The surface the binder covers is a largely greasy patch on a bundle of helices, lined with leucine, isoleucine, phenylalanine and tryptophan and edged with arginine, lysine and glutamate. It belongs to the C-terminal domain of a TetR family transcriptional regulator from Myxococcus. The binder is a 91-residue minibinder. Every structure here is modelled, and every effect is judged from how a structure prediction model rates the interface; nothing is measured, so real binding remains unknown.

Target sequence: MVGMLSQELALSSATVRQAGEGHMEAWVGAVAGLLTEAKRLHPPRVGFDPDAVAWMLYSTWQGSMLVGKTRQRPEMVIENLRQMRTYFQAIQARLTPGAS

Starting binder, the first template: MKKKKKKKLDVFDLLDAIIETMIELFEKFEPKNYGDDDDFYEAGGKISTVEFFKVLFKKVDSELVKTVAEKLYKNGVFTDKEFKEIMKALQ

In silico complex, binder last:
């Protein structure tokens, strides 16, 4: 996780900020690109913004790392990711009518 | 009867694979050394986009992932070295 280390290294903020932004932008861009292409090939019915979802995943990962470290509960990362997965699966189910 | 959503890579199926990949990578770097806070952060900060793609490619249709990786490389998201690593993992 970049958040706390970035704060601790703020004395050279431009260098640390650039490194953190590079990792963040690369990952988010890749995930958003994946979701965008999947949406183009198999359009969902409604309500899917690839960029917003990619940022939400990244923010959850980084935030869970920070909170998990502070609370000494690293399993929060997996717990939060699984909760997001559960919500997305519920949304998918509601968008897929009970057709056969 | 027409097939509805098969196990193809629609946005939700891909999202599920993405989250599973994030979990797998975190479990690899889960801090068995949690008392060493620097190692915990360093492990989490080392989960790279390249490693993410390498793991994800084993879970999803390689044609979609290849197309996106090529687009990202063309747009400057990956260096030449990173792109080579990703494409090697597709084989």
């Amino acid at each position: 996780m970049v958040g706390m280390l970035s704060q601790e290294l703020a004395l050279s903020s431009a260098t640390v900020r650039q490194a953190g932004e590079g990792h963040m932008e690369a990952w988010v861009g890749a995930v958003a690109g994946l979701l965008t292409e999947a949406k183009r090939l198999h359009p969902p019915r409604v309500g899917f913004d690839p960029d917003a979802v990619a940022w939400m995943l990244y923010s959850t990962w980084q935030g869970s790392m920070l909170v998990g470290k502070t609370r000494q509960r690293p399993e929060m990362v997996i717990e939060n990711l699984r909760q997001m997965r559960t919500y997305f699966q519920a949304i998918q189910a509601r968008l897929t009518p009970g057709a056969s | 009867m027409k097939k509805k959503k098969k196990k193809k890579l629609d946005v939700f199926d891909l999202l599920d694979a993405i989250i599973e990949t994030m979990i797998e990578l975190f479990e690899k770097f889960e801090p068995k050394n949690y008392g060493d806070d620097d190692d915990f952060y360093e492990a989490g900060g080392k989960i790279s986009t390249v490693e993410f793609f390498k793991v994800l490619f084993k879970k999803v249709d390689s044609e979609l992932v290849k197309t996106v990786a090529e687009k990202l490389y063309k747009n400057g998201v990956f260096t030449d070295k990173e792109f080579k690593e990703i494409m090697k993992a597709l084989q």

In the starting model, the binder's helix 1 supplies most of the contact. Its Phe12, Leu15, Ile19 and Met22 pack among target residues such as Phe48, Leu57, Leu81 and Phe88, while its Asp16 and Glu20 form salt bridges with the target's Arg85. Helices 3 and 4 of the binder lie near the target's Ala30, Leu34 and Glu37. Helix 2 sits by the target's Lys69. Each round mutates the current template, which changes only when a variant is predicted to be better.

## Round 1: p.Lys46Gly

True or false: the p.Lys46Gly variant, changed near the end of helix 2, outperforms the template in predicted binding? False; the two are predicted to tie, and the template stays. Lys46 has no steady contact with the target, and Gly46 only comes near the target's His23. Elsewhere, the binder's Lys8 loses its packing on the target's His42. The tie probably reflects how little the lysine contributes to the interface.

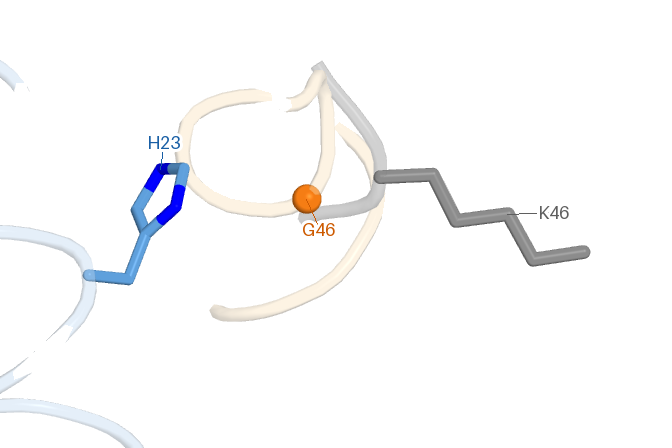
Close-up of p.Lys46Gly, with the old side chain in gray, the new one in orange and the target's His23 in blue. In every panel, a dashed line is a polar contact in that particular model; the text counts only contacts that most of the models share.

## Round 2: p.Gly44Ala

p.Gly44Ala, also in helix 2: keep or toss, binding-wise? Keep; predicted binding improves, and this variant becomes the template. Gly44 makes only slight contact with the target's Met65, whereas Ala44 packs against it, and the backbone at 44 now hydrogen-bonds to the target's Trp61. Nearby, the binder's Tyr41 gains packing on the target's Gly68 and Pro74, and its Glu27 gains a salt bridge with Arg82. Some contacts go, including Leu15 on Leu57. A likely reason for the gain is that alanine offers Met65 a small nonpolar side chain where glycine has none.

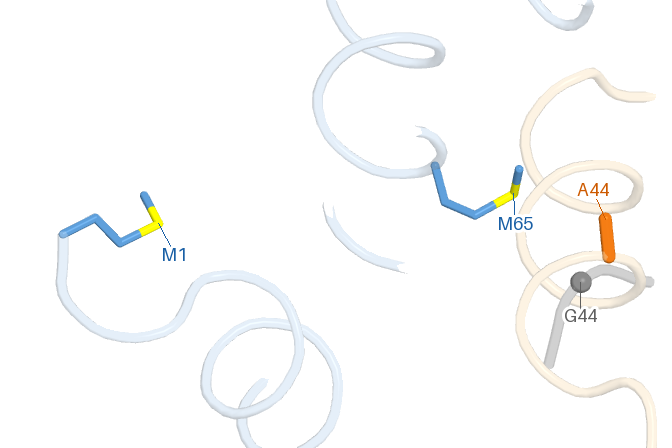
Close-up of p.Gly44Ala with the target's Met1 and Met65.

## Round 3: p.Leu15Arg with p.Met22Lys

Both mutations fall in helix 1. Is their combined effect on predicted affinity enhancing, neutral or detrimental? Detrimental; the template stays. Leu15 packs on the target's Phe48, Val53 and Phe88. Arg15 loses Phe48 but gains a hydrogen bond to Gln92. Lys22 keeps Met22's packing on Trp27 and Trp61 but loses Leu81. The binder's Phe12 also loses Ile91 and Leu95. Charged side chains probably suit this greasy surface poorly, though the pair cannot say which mutation costs more.

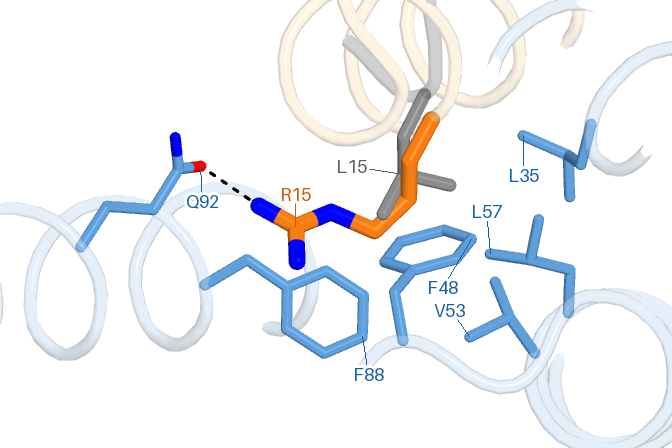
Close-up of p.Leu15Arg with the target's Leu35, Phe48, Val53, Leu57, Phe88 and Gln92.

## Round 4: p.Leu9Thr with p.Tyr41Arg

One mutation is in the loop before helix 1, the other in helix 2. Does the double variant retain, exceed or fall short of the template's predicted binding? It falls short, so the template stays. Position 9 only grazes the target's Ala38 and His42, before and after. Tyr41 packs on Met65, Gly68, Lys69 and Pro74 and hydrogen-bonds to the backbone of Gly68; Arg41 has no steady contact at all. Arginine's positive charge is probably unwelcome beside the target's Lys69, but this round does not separate the two mutations.

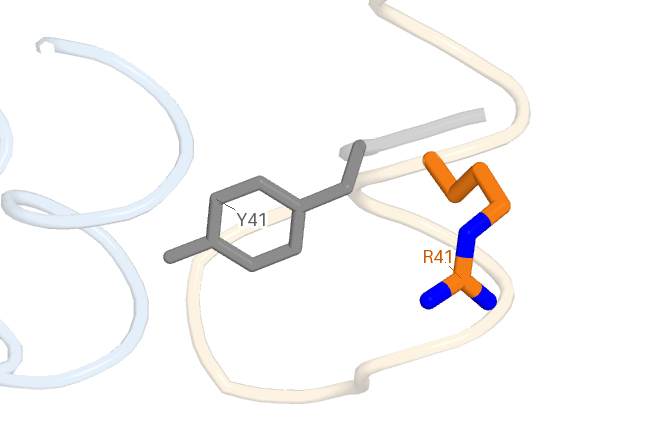
Close-up of p.Tyr41Arg, with the old binder laid onto the new pose and no target residue close enough to be drawn.

## Round 5: p.Tyr41Ala

Rate p.Tyr41Ala, now on its own: does it help, hurt or do neither? It hurts, by prediction, and the template stays. Ala41 loses every steady contact that Tyr41 makes with the target, and the binder's Phe12 and Leu15 each lose one of theirs, to Phe48 and Val53. Alanine is probably too small to reach what the tyrosine covers. With no second mutation present, the predicted loss belongs to position 41.

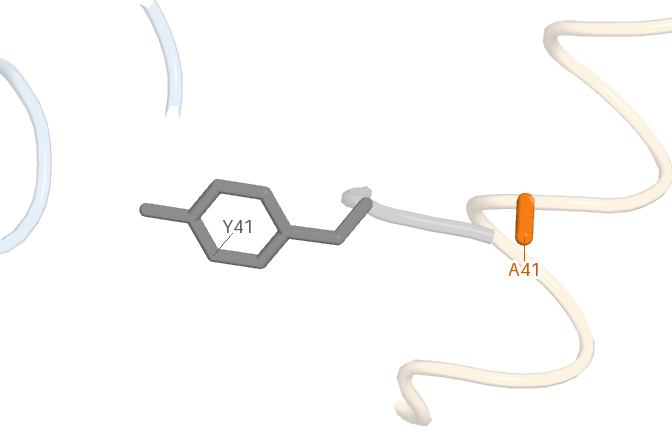
Close-up of p.Tyr41Ala, with the old binder laid onto the new pose and no target residue close enough to be drawn.

## Round 6: p.Leu9Met with p.Phe26Ala

True or false: swapping loop residue Leu9 for methionine and helix 1 residue Phe26 for alanine outperforms the template? False; the variant is predicted to underperform, and the template stays. Met9 grazes the same target residues as Leu9. Phe26 packs on Trp61, Val77, Ile78 and Leu81, and Ala26 keeps only Trp61 and Ile78. Alanine may be too small to fill this greasy spot, although the methionine's share is not isolated.

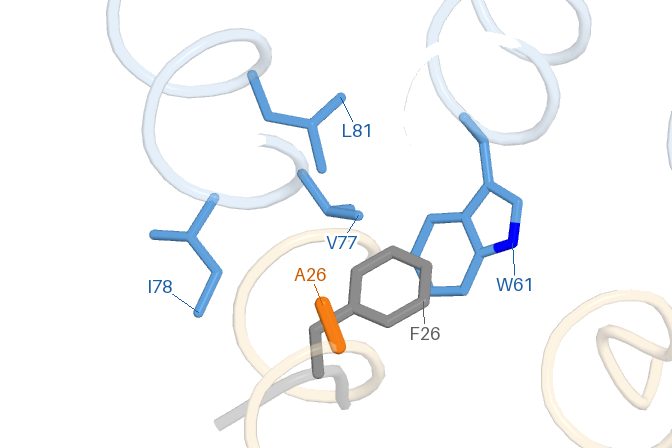
Close-up of p.Phe26Ala with the target's Trp61, Val77, Ile78 and Leu81.

## Round 7: p.Lys8Gln with p.Ser48Val

These two loop mutations, one before helix 1 and one before helix 3: keep or toss? Toss; predicted binding worsens, and the template stays. Yet Gln8 still packs on the target's His42, and Val48 packs on Trp61, where Ser48 has only a slight touch on Trp27. Elsewhere, the binder's Leu56 loses Leu34 while Glu27 gains Ile78. These contacts do not explain the result.

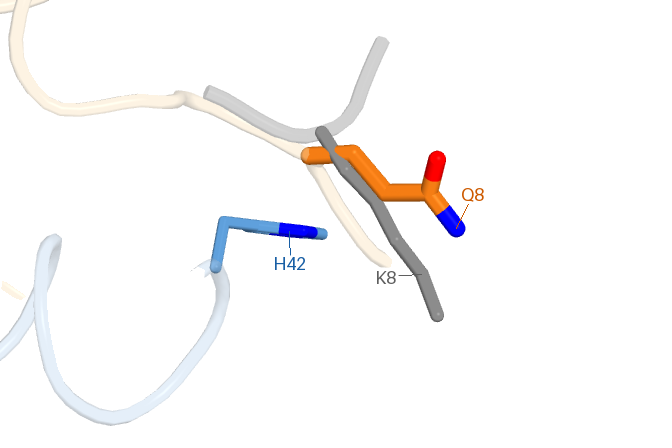
Close-up of p.Lys8Gln with the target's His42.

## Round 8: p.Glu20Ile

Classify the effect of p.Glu20Ile, in helix 1, on predicted affinity: enhancing, neutral or detrimental? Neutral; the template stays. Glu20 packs on the target's Arg85 and forms a salt bridge with it. Ile20 keeps the packing and gives up the salt bridge. The binder's Asp16 also pairs with Arg85, which may be why the lost charge matters little.

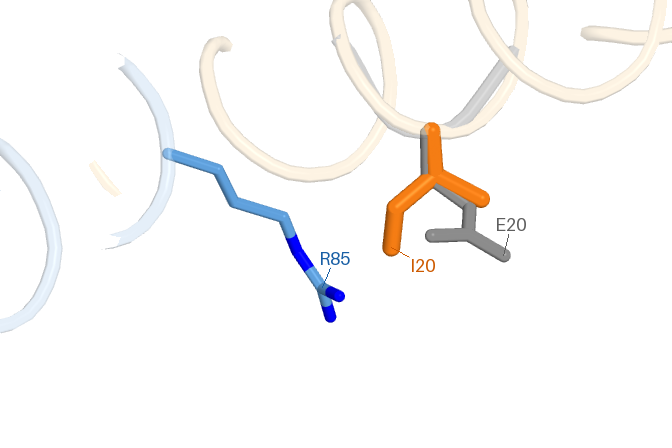
Close-up of p.Glu20Ile with the target's Arg85.

## Round 9: p.Glu20Gln

Does a polar, uncharged side chain at the same position retain, exceed or fall short of the template's predicted binding? It retains it, and the template stays. Gln20 still packs on Arg85 without the salt bridge, and the binder's Ile19 loses its packing on Phe88. As with isoleucine, Asp16 may supply enough negative charge for Arg85.

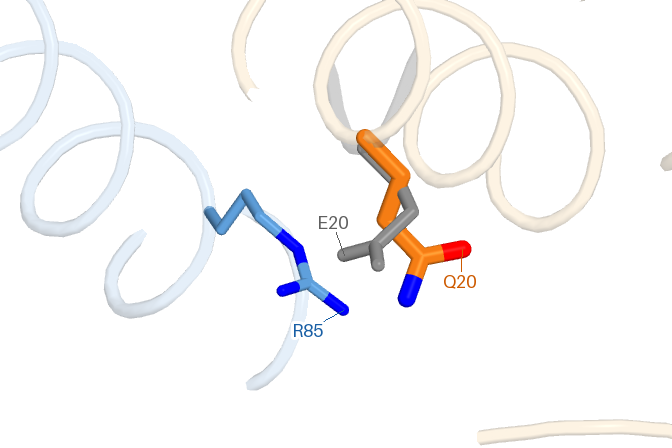
Close-up of p.Glu20Gln with the target's Arg85.

## Round 10: p.Thr49Val with p.Leu64Phe

Rate this pair, one in the loop before helix 3 and one in helix 4: helps, hurts or neutral? It helps, by prediction, and the double variant becomes the template. Val49 packs on the target's Ala26 and Trp27, just as Thr49 does. Leu64 packs only on Glu37, while Phe64 also reaches Leu34, Ala38 and Leu41. The binder's Leu72, Val77 and Phe78 gain contacts with Gly29 or Ala30, while Ile19 loses Phe88 and Phe53 loses Leu34. Phenylalanine's larger nonpolar surface is a plausible reason, but neither mutation is tested alone.

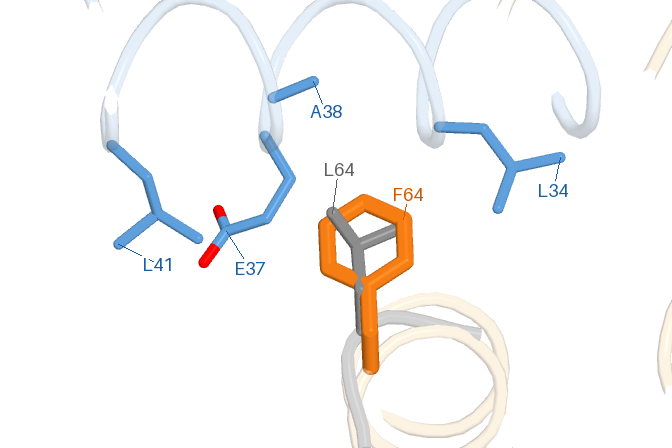
Close-up of p.Leu64Phe with the target's Leu34, Glu37, Ala38 and Leu41.

## Round 11: p.Tyr41His

True or false: the p.Tyr41His variant outperforms the template? False; it is predicted to underperform, and the template stays. His41 keeps none of the tyrosine's steady contacts with Met65, Gly68, Lys69 and Pro74, and the binder's Glu27 loses its salt bridge with Arg82. Histidine is aromatic too, but its smaller, more polar ring is probably a poor substitute here.

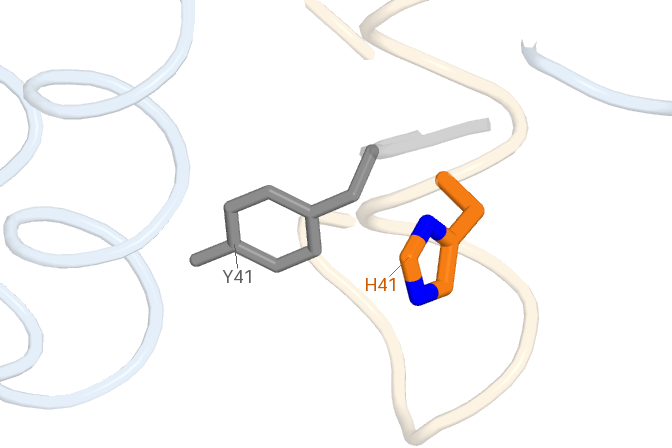
Close-up of p.Tyr41His, with the old binder laid onto the new pose and no target residue close enough to be drawn.

## Round 12: p.Glu27Gln

p.Glu27Gln, in helix 1: keep or toss? Either; predicted binding is unaffected, and the template stays. Glu27 forms a salt bridge with the target's Arg82, whereas Gln27 makes only light contact with Arg82 and Ile78. This one charge pair probably adds little to the whole interface.

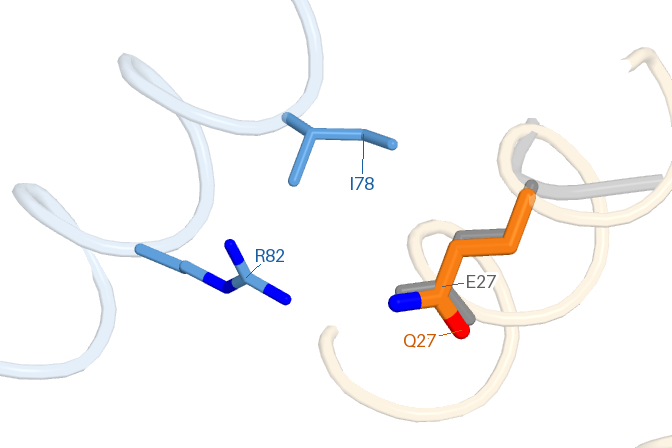
Close-up of p.Glu27Gln with the target's Ile78 and Arg82.

## Round 13: p.Lys7Glu with p.Tyr41Phe

With one mutation in the first loop and one in helix 2, is the effect on predicted affinity enhancing, neutral or detrimental? Neutral; the template stays. Glu7 packs on the target's His42, which Lys7 does not steadily touch. Phe41 keeps all of Tyr41's packing and adds Arg73, but loses the hydrogen bond to Gly68's backbone. A large, nonpolar ring may be most of what position 41 needs, though a contribution from Glu7 cannot be excluded.

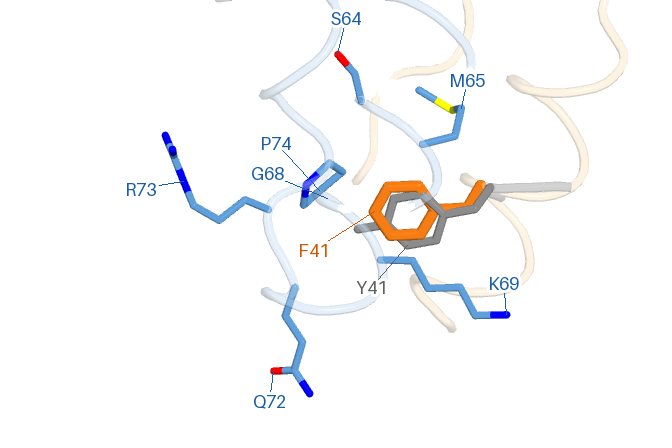
Close-up of p.Tyr41Phe with the target's Ser64, Met65, Gly68, Lys69, Gln72, Arg73 and Pro74.

## Round 14: p.Phe26Val with p.Glu42Asp

Does this pair, in helices 1 and 2, retain, exceed or fall short of the template's predicted binding? It retains it, and the template stays. Val26 packs on the target's Met65 and Ile78, giving up Trp61, Val77 and Leu81. Position 42 has no steady contact with either residue. Valine, larger than alanine, may still fill enough of the greasy spot.

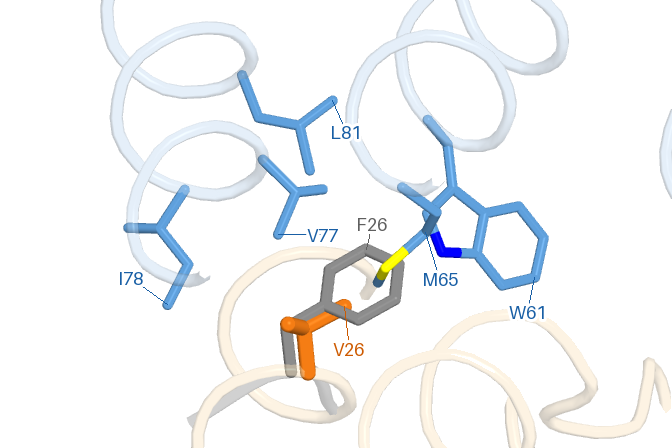
Close-up of p.Phe26Val with the target's Trp61, Met65, Val77, Ile78 and Leu81.

## Round 15: p.Leu14Val

Rate p.Leu14Val, in helix 1: helps, hurts or neutral? Neutral, by prediction; the template stays. Val14 keeps the packing on the target's Leu34 and Leu35 and adds Ala38. One nonpolar side chain replaces another, which probably explains the tie.

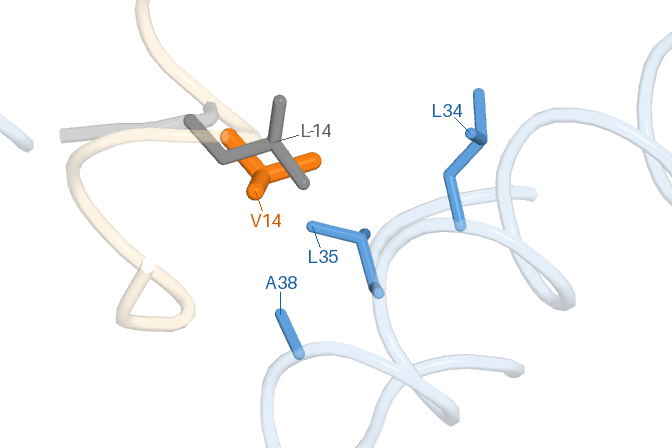
Close-up of p.Leu14Val with the target's Leu34, Leu35 and Ala38.

## Round 16: p.Asp13Asn

True or false: the p.Asp13Asn variant, in helix 1, outperforms the template? False; the two are predicted to tie, and the template stays. Asn13 keeps the hydrogen bond to the target's Gln92, so the negative charge is probably not essential. Nearby, the binder's Leu14 gains Ala38 while Leu15 loses Leu35.

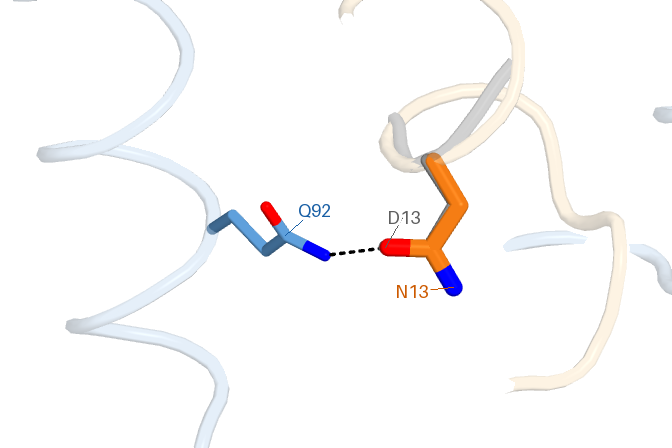
Close-up of p.Asp13Asn with the target's Gln92.

## What this target wants

The best design overall is the template from round 10, carrying p.Gly44Ala, p.Thr49Val and p.Leu64Phe. It is predicted to be far better than the start.

Final binder: MKKKKKKKLDVFDLLDAIIETMIELFEKFEPKNYGDDDDFYEAAGKISVVEFFKVLFKKVDSEFVKTVAEKLYKNGVFTDKEFKEIMKALQ

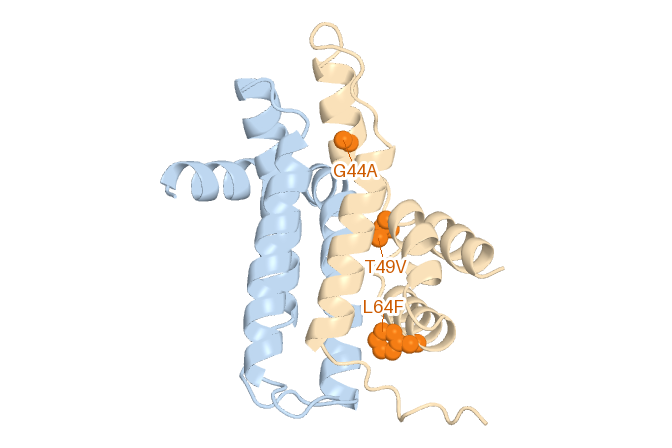
The whole final complex, with the target in pale blue, the binder in pale orange and the side chains that differ from the start as orange spheres.

The predictions favor a greasy helix 1, with nonpolar side chains at 12, 15, 19, 22 and 26 facing the target's hydrophobic patch. Charge at 15 and 22 together is best avoided. Position 14 accepts valine as well as leucine. Position 26 seems to tolerate valine but perhaps not alanine, though both came with a second mutation.

Position 41 gives the clearest lesson: it wants tyrosine, or probably phenylalanine, against Met65, Gly68, Lys69 and Pro74. Alanine and histidine each fail there alone, and arginine fails in a pair. Alanine suits position 44, beside Met65. Phenylalanine at 64 and valine at 49 are favored together, with their separate shares unknown.

Polar contacts at the rim look more forgiving. Losing the charge at 13, 20 or 27 one at a time changes little, but removing several at once is untested, as is any change to Asp16. The paired mutations at 8 and 48 are also best avoided, for reasons the contacts do not reveal.